# Side-chain preferences of a nanobody against a Streptomyces anti-sigma factor antagonist

A lone histidine stands among valines, threonines and other residues in a largely helical site on the target, an anti-sigma factor antagonist from Streptomyces. The binder is a 117-residue nanobody, numbered sequentially along its chain. All structures and binding effects described here are computed, and none is measured.

Target sequence: MIQPRPLTVDHTSDRRGTLLTLCGELDYEATGCVQEALRHVRLSAGERLVLDLSAVTFCDSNGVTLLVGAHRTARAQDADLAVTGLLPPVAKVLRITGLDTVLAVYGTPEEAFADVP

Starting nanobody: QVQLQESGGGLVQAGGSLRLSCAASGSLSSFIRLGWYRQAPGKQRELVAVIILDVIRYADSVKGRFTISRDNAKNTVYLQMDSLRPEDTAVYYCNALGLSSSYPDYWGQGTQVTVSS

Predicted starting complex, target first:
């Protein structure tokens, strides 16, 4: 394709938290879309914010900033952040930054929600 | 360019305490990772303590004795070292990983800590 599609974010409620399904590239142009989705996240203490990144093909430093913002959104509501479905380019960025040692990482959203205390 | 300056090293008897400081020339919020490393003579540099986002991790050899903290208003990272042992003798380095596309890795010049028996 000559033009990549803008990143999309779908919001799904779960009894154990919130699922955001992202599709596209986590870069500067994703900022508004992701920040808007995060503004609508409502979590109870002990719940989990889950980002399904299985359709996210790229993450730069702006994308890392958005993941940090997602982490802070969950922590502000006494919840945590999990990420799922990491493709190799995104997994590499998380490894370089050390975020893979602080964020919960799962293969699928179902696994992430099954592991909520 | 960010500059990191350590202070607070010195000579102390075993069982004593020291507090190291690392002053950054810019805002600490511009870093994804802040930490302390040390290098004893003839050994490789090793992790002592690190803050990634709001998560703190320690090397096993210092857990319960050392405490890392930060003061965002002073752009300063601290390492409180209690119950010091001769094997803690080393040059201690402040480290910060920047949040940009290259993830620049900044190091201080080091401060000597010597623990006598």
């Amino acid at each position: 394709m000559i033009q990549p599609r803008p990143l999309t974010v779908d919001h799904t409620s779960d009894r154990r938290g919130t699922l955001l399904t992202l599709c596209g590239e986590l870069d500067y142009e994703a900022t508004g879309c992701v920040q808007e989705a995060l503004r609508h996240v409502r979590l109870s203490a002990g719940e989990r914010l889950v980002l399904d990144l299985s359709a996210v093909t790229f993450c730069d430093s702006n994308g890392v900033t958005l993941l940090v913002g997602a982490h802070r959104t969950a922590r502000a509501q006494d919840a945590d952040l999990a990420v799922t479905g990491l493709l190799p380019p995104v997994a590499k960025v998380l490894r370089i930054t050390g975020l893979d040692t602080v964020l919960a990482v799962y293969g699928t959203p179902e696994e992430a929600f099954a592991d909520v205390p | 360019q960010v500059q990191l300056q350590e202070s607070g090293g010195g000579l102390v008897q075993a069982g004593g305490s020291l507090r190291l400081s690392c002053a950054a020339s810019g805002s600490l919020s511009s870093f994804i990772r802040l930490g302390w490393y040390r290098q004893a003579p003839g050994k490789q540099r090793e992790l002592v303590a690190v803050i990634i986002l709001d998560v703190i991790r320690y090397a096993d050899s210092v857990k319960g004795r050392f405490t890392i903290s930060r003061d965002n208003a002073k752009n300063t990272v601290y390492l409180q070292m209690d119950s010091l042992r001769p094997e803690d003798t080393a040059v201690y380095y402040c480290n910060a990983l920047g949040l940009s596309s290259s993830y620049p890795d900044y190091w201080g010049q080091g401060t000597q800590v010597t623990v006598s028996s």

Each variant is made from, and compared with, the template: the best design up to that point.

## The CDR3 and CDR2 contact surfaces

Replacing L with R at position 97 and L with F at position 99, both in CDR3, is predicted to weaken binding. In the template, binder L97 rests on target T97 and binder L99 on target V64, but the variant cannot be placed reliably. Either the added charge or the added bulk could be responsible.

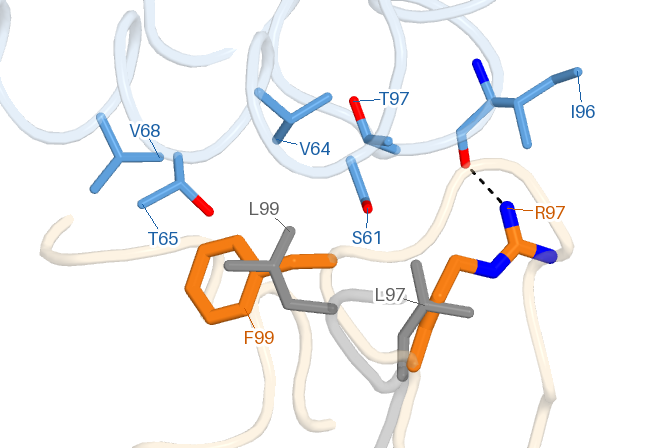
L to R at position 97 and L to F at position 99 near target V64 and T97, with old side chains gray, new ones orange and target residues blue. Each close-up shows one of several predicted models, with close polar atoms joined by dashes; the discussion ignores those that don't recur across predictions.

I to Y at position 52, in CDR2, ranks lower. The isoleucine lies against target G98 and V102, whereas tyrosine yields no dependable model of the complex. Glycine lets a side chain approach the backbone closely, and the ring may be too large for that fit.

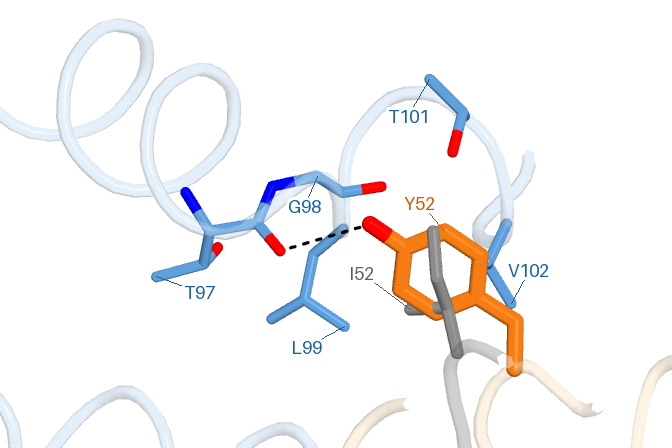
I to Y at position 52, with target G98, L99 and V102.

I to L at position 52 is predicted to be neutral. Leucine matches isoleucine in size and hydrophobicity and likewise meets target G98 and V102. The template keeps isoleucine.

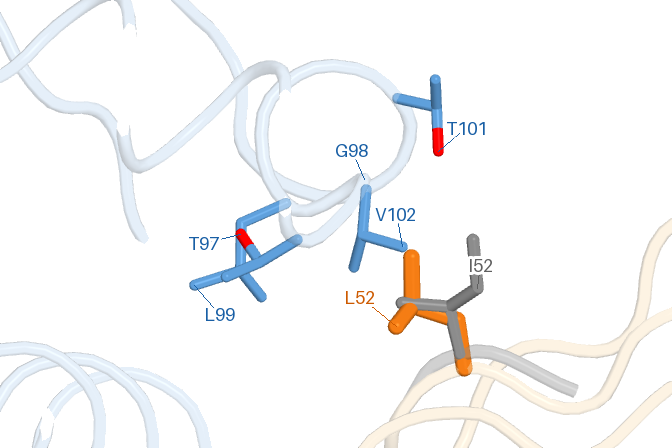
I to L at position 52, beside target G98, L99 and V102.

L to F at position 53 leaves the ranking about level. The CDR2 leucine touches target V68, H71 and L99, while phenylalanine lies on V64 and V68. Binder I32 moves from target L99 to T97, binder Y103 reaches V93, and binder D54 loses its hydrogen bond to H71. These exchanges apparently cancel, and the replacement is not retained.

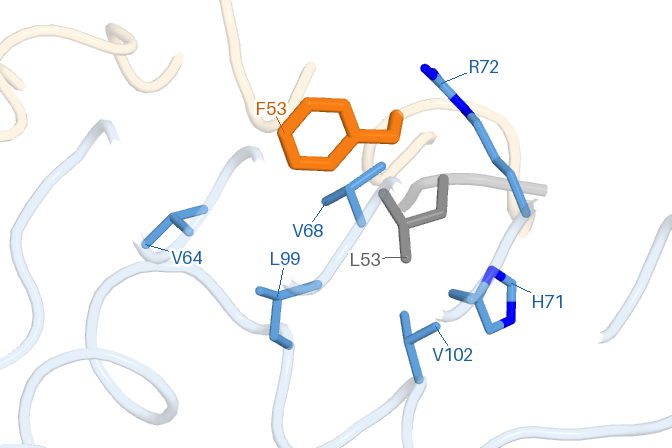
L to F at position 53, with target V64, V68, H71 and L99.

With L to K at position 99, the nanobody is far more likely to bind, by the model. This CDR3 residue leaves target V64 for S61, and the interface shifts. Binder I32, in CDR1, trades target L99 for S61, V64 and T97, while binder I52 releases V102 and binder L53 releases H71. Lysine may suit the polar surroundings of S61 and leave V64 free for I32; it forms no salt bridge that would explain the gain. This variant becomes the template.

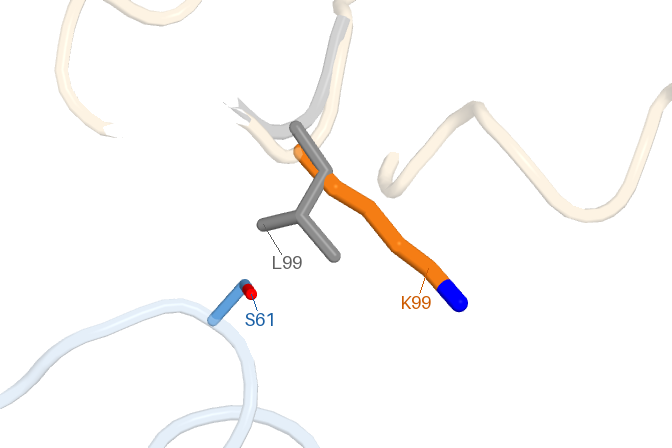
L to K at position 99 near target S61, with the old binder laid onto the new pose.

## The surfaces around target H71 and I96

Combining V to M at position 55 with Y to I at position 103 is predicted to be strongly deleterious. In CDR2, methionine keeps the valine's contacts with target V68, H71 and V102 and adds L99. In CDR3, isoleucine keeps target V93 but loses the tyrosine's contact with I96. That loss is a plausible cause, although the pairing does not separate the two effects.

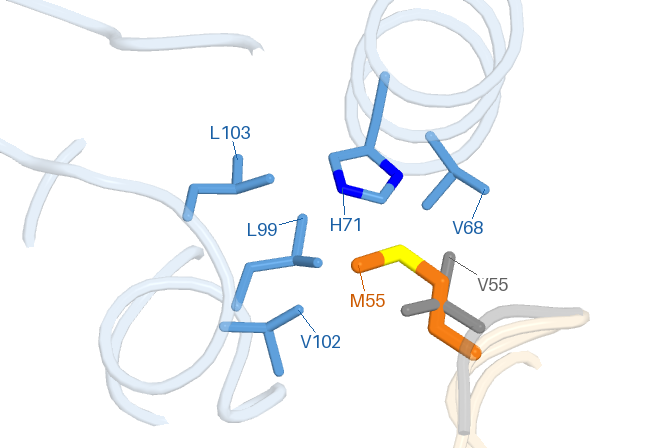
V to M at position 55, with target V68, H71, L99 and V102.

R to W at position 33, in CDR1, is expected to reduce affinity sharply. The arginine hydrogen-bonds to the backbone of target I96, and the tryptophan variant has no trustworthy pose. A rigid indole probably cannot reproduce the reach of this flexible donor.

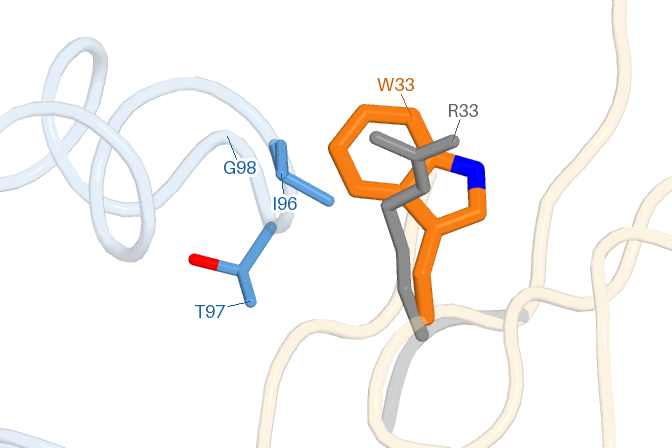
R to W at position 33 near target I96, T97 and G98, with the variant laid onto the earlier design's pose.

V to I at position 55 is predicted to be beneficial. Both residues touch target V68, H71 and V102, so no new partner accounts for the gain. The extra carbon may fill this mostly nonpolar recess more fully while preserving valine's branched shape. I55 enters the template.

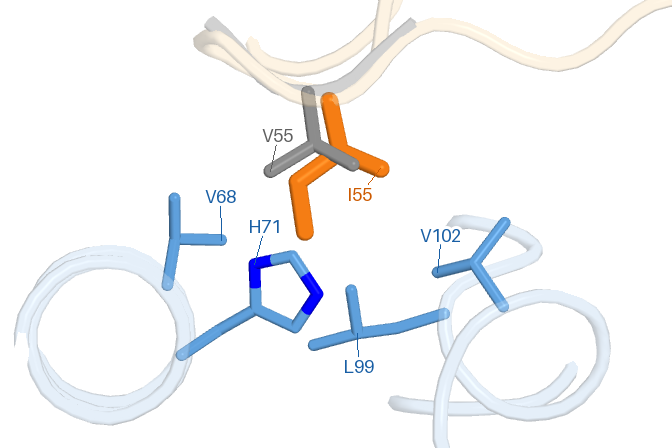
V to I at position 55, with target V68, H71 and V102.

Together, D to N at position 54 and Y to W at position 103 rank about even with the template. Binder D54 now forms a salt bridge with target R72, whereas uncharged asparagine only grazes R72 and V68. Tryptophan keeps the tyrosine's packing on target V93, I96 and T97, and lies against D60 and S61 without the former hydrogen bond to the S61 backbone. Both replacements may be tolerated, or they may offset each other. Neither is kept.

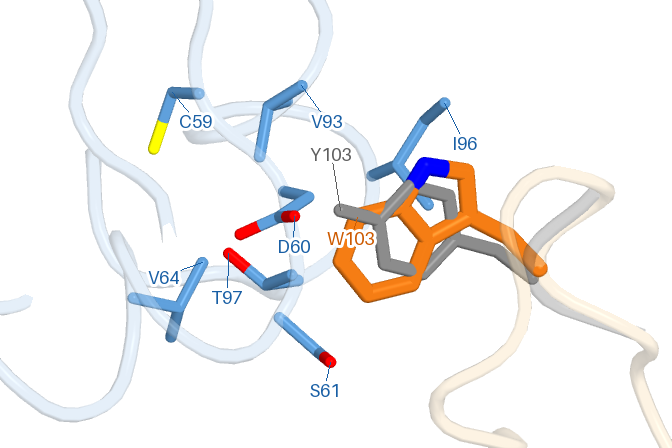
Y to W at position 103, with target D60, S61, V93, I96 and T97.

## Target S61 and its helix, and the edge at T101

On the current template, L to F at position 53 is predicted to weaken binding greatly. The leucine now sits on target V64, T65 and V68. Phenylalanine meets the same residues, but binder I32 loses V64. The ring, tolerated in the earlier pose, may crowd its neighbor in this one.

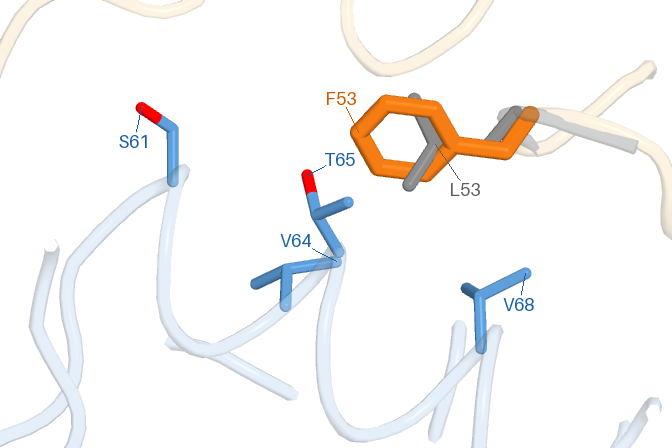
L to F at position 53, with target V64, T65 and V68.

Y to F at position 103 has little predicted effect and is not adopted. Removing the hydroxyl removes the hydrogen bond to the backbone of target S61, yet the ring touches S61 and still covers V93, I96 and T97. Packing appears to matter more than that bond.

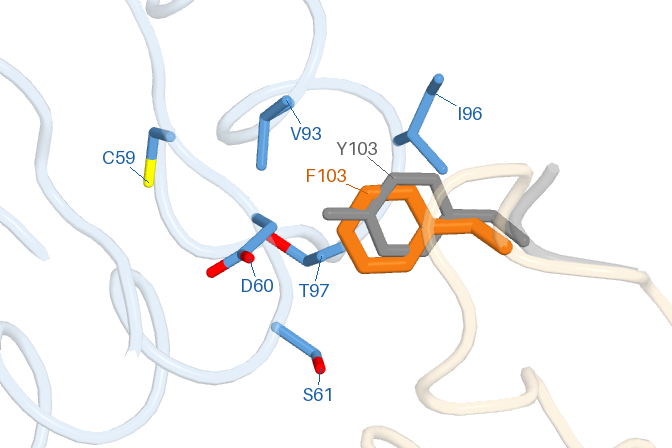
Y to F at position 103, with target S61, V93, I96 and T97.

R to K at position 57, paired with S to P at position 101, is expected to enhance affinity. The CDR2 arginine lies against target T101 and V102; lysine keeps V102 and hydrogen-bonds to the T101 backbone. Neither serine nor proline at binder position 101 touches the target consistently. The adjacent binder S100, however, gains packing on target D60 and hydrogen bonds with S61, while binder K99 loses its backbone bond to S61 and binder Y103 leaves V93. Proline may stiffen CDR3 in a useful shape, but the credit cannot be divided. Both replacements carry forward.

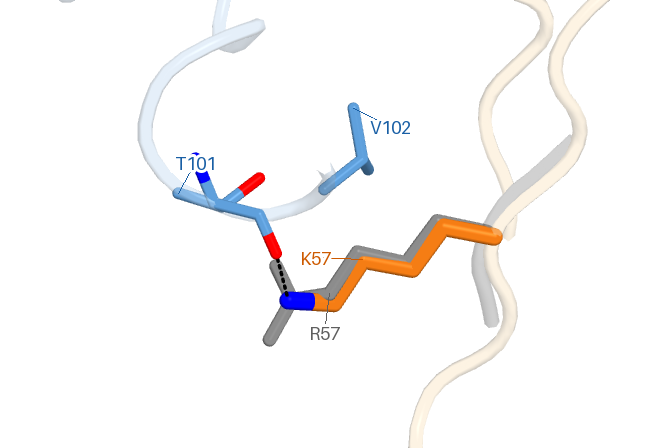
R to K at position 57, with target T101 and V102.

On this template, Y to F at position 103 is again predicted to be neutral. Both rings lie on target I96 and T97, and phenylalanine also reaches V93. The hydroxyl seems dispensable, though the template retains tyrosine.

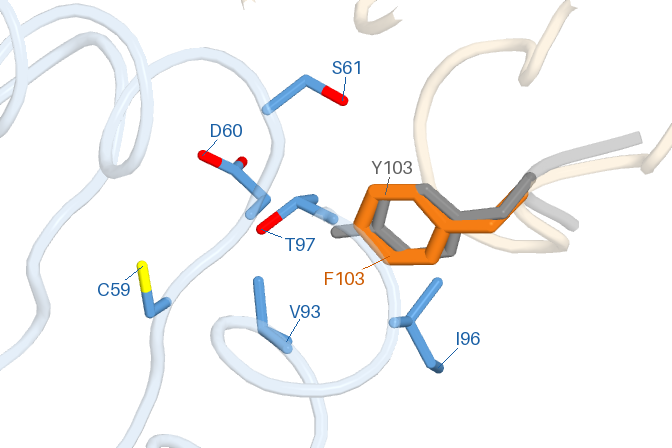
Y to F at position 103, with target V93, I96 and T97.

The variant with L to Y at position 53 is less likely to bind, by the model. Tyrosine preserves the packing on target V64, T65 and V68 and adds hydrogen bonds to T65 and the S61 backbone, while binder Y103 regains V93. The contacts do not explain the decline, but as with phenylalanine, a ring may fit poorly in the shifted pose.

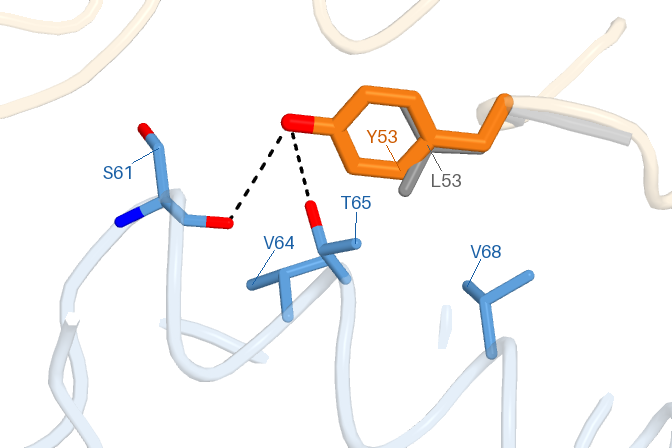
L to Y at position 53, with target S61, V64, T65 and V68.

## The loop at target G98 and the helix before it

Y to I at position 103, made alone, ranks far lower. Tyrosine covers target I96 and T97, whereas isoleucine makes no lasting contact, and binder S100 loses its hold on D60 and S61. Since phenylalanine and tryptophan variants hold their rank, an aromatic ring probably both spans this surface and supports CDR3.

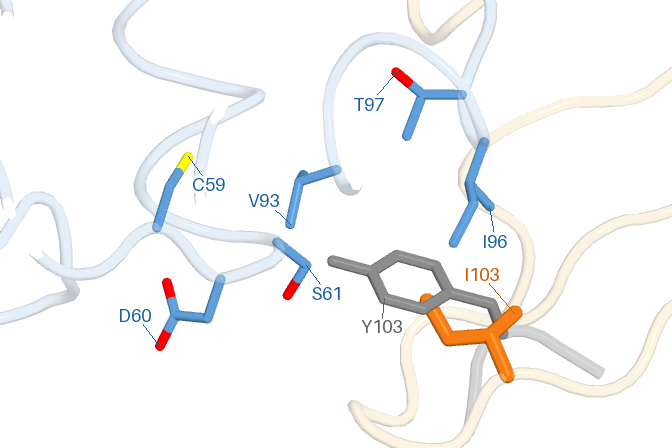
Y to I at position 103, with target D60, S61, I96 and T97.

I to N at position 52 is predicted to be highly deleterious. Isoleucine here contacts target G98, L99 and V102, while the asparagine variant settles into no reliable arrangement. A polar amide would likely give up water at this nonpolar patch with little in return.

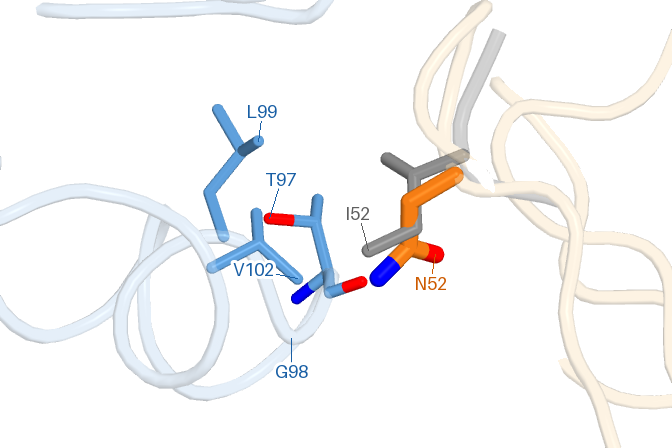
I to N at position 52 near target G98, L99 and V102, with the variant laid onto the earlier design's pose.

I to V at position 52, together with K to L at position 99, is expected to reduce affinity severely. The shorter valine keeps target L99 but loses G98 and V102. Leucine at binder position 99 touches target S61 as lysine does and adds a backbone hydrogen bond to it, yet binder S100 loses its contacts with D60 and S61. Poorer filling and a disturbed CDR3 may both contribute.

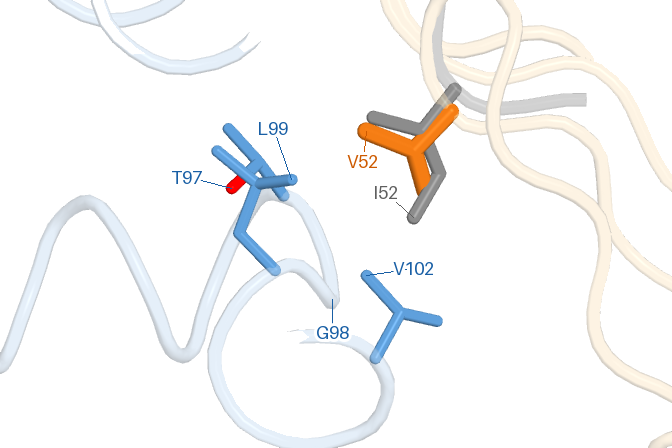
I to V at position 52, with target G98, L99 and V102.

## What the target wants from a binder

The best design carries V to I at position 55, R to K at position 57, L to K at position 99 and S to P at position 101. It ranks far above the starting nanobody, and its interface is modelled with confidence.

Final nanobody: QVQLQESGGGLVQAGGSLRLSCAASGSLSSFIRLGWYRQAPGKQRELVAVIILDIIKYADSVKGRFTISRDNAKNTVYLQMDSLRPEDTAVYYCNALGKSPSYPDYWGQGTQVTVSS

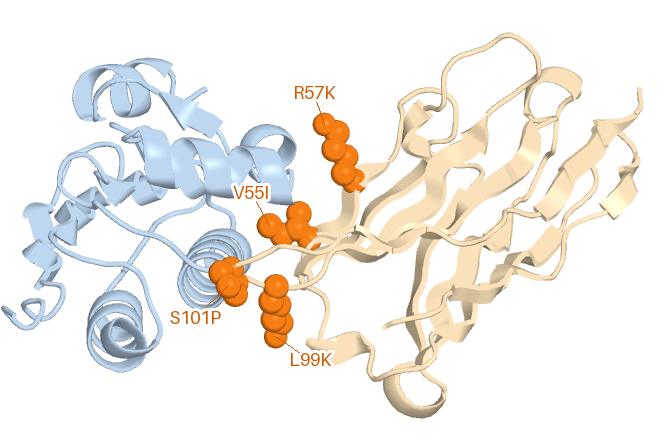
The whole final complex, with the target pale blue, the binder pale orange and side chains that differ from the start as orange spheres.

The predictions favor branched aliphatic side chains in CDR2: isoleucine or leucine at position 52 against target G98 and V102, leucine at 53 on V64, T65 and V68, and isoleucine at 55 against V68, H71 and V102. Binder I32 and L97 complete the modelled packing, though neither is tested alone. Position 103 prefers an aromatic ring over target I96 and T97, with or without a hydroxyl.

Among polar residues, the predictions favor R33 bonded to the backbone of target I96, and K99 beside target S61. K57 and P101 are supported as a pair, which brings binder S100 against target D60 and S61. Binder D54 pairs with target R72, but that salt bridge is not shown to be essential.

The replacements to avoid, by the model, are tyrosine or asparagine at binder position 52, rings at 53 in the final pose, tryptophan at 33 and isoleucine at 103. Additional contacts alone do not ensure a higher rank.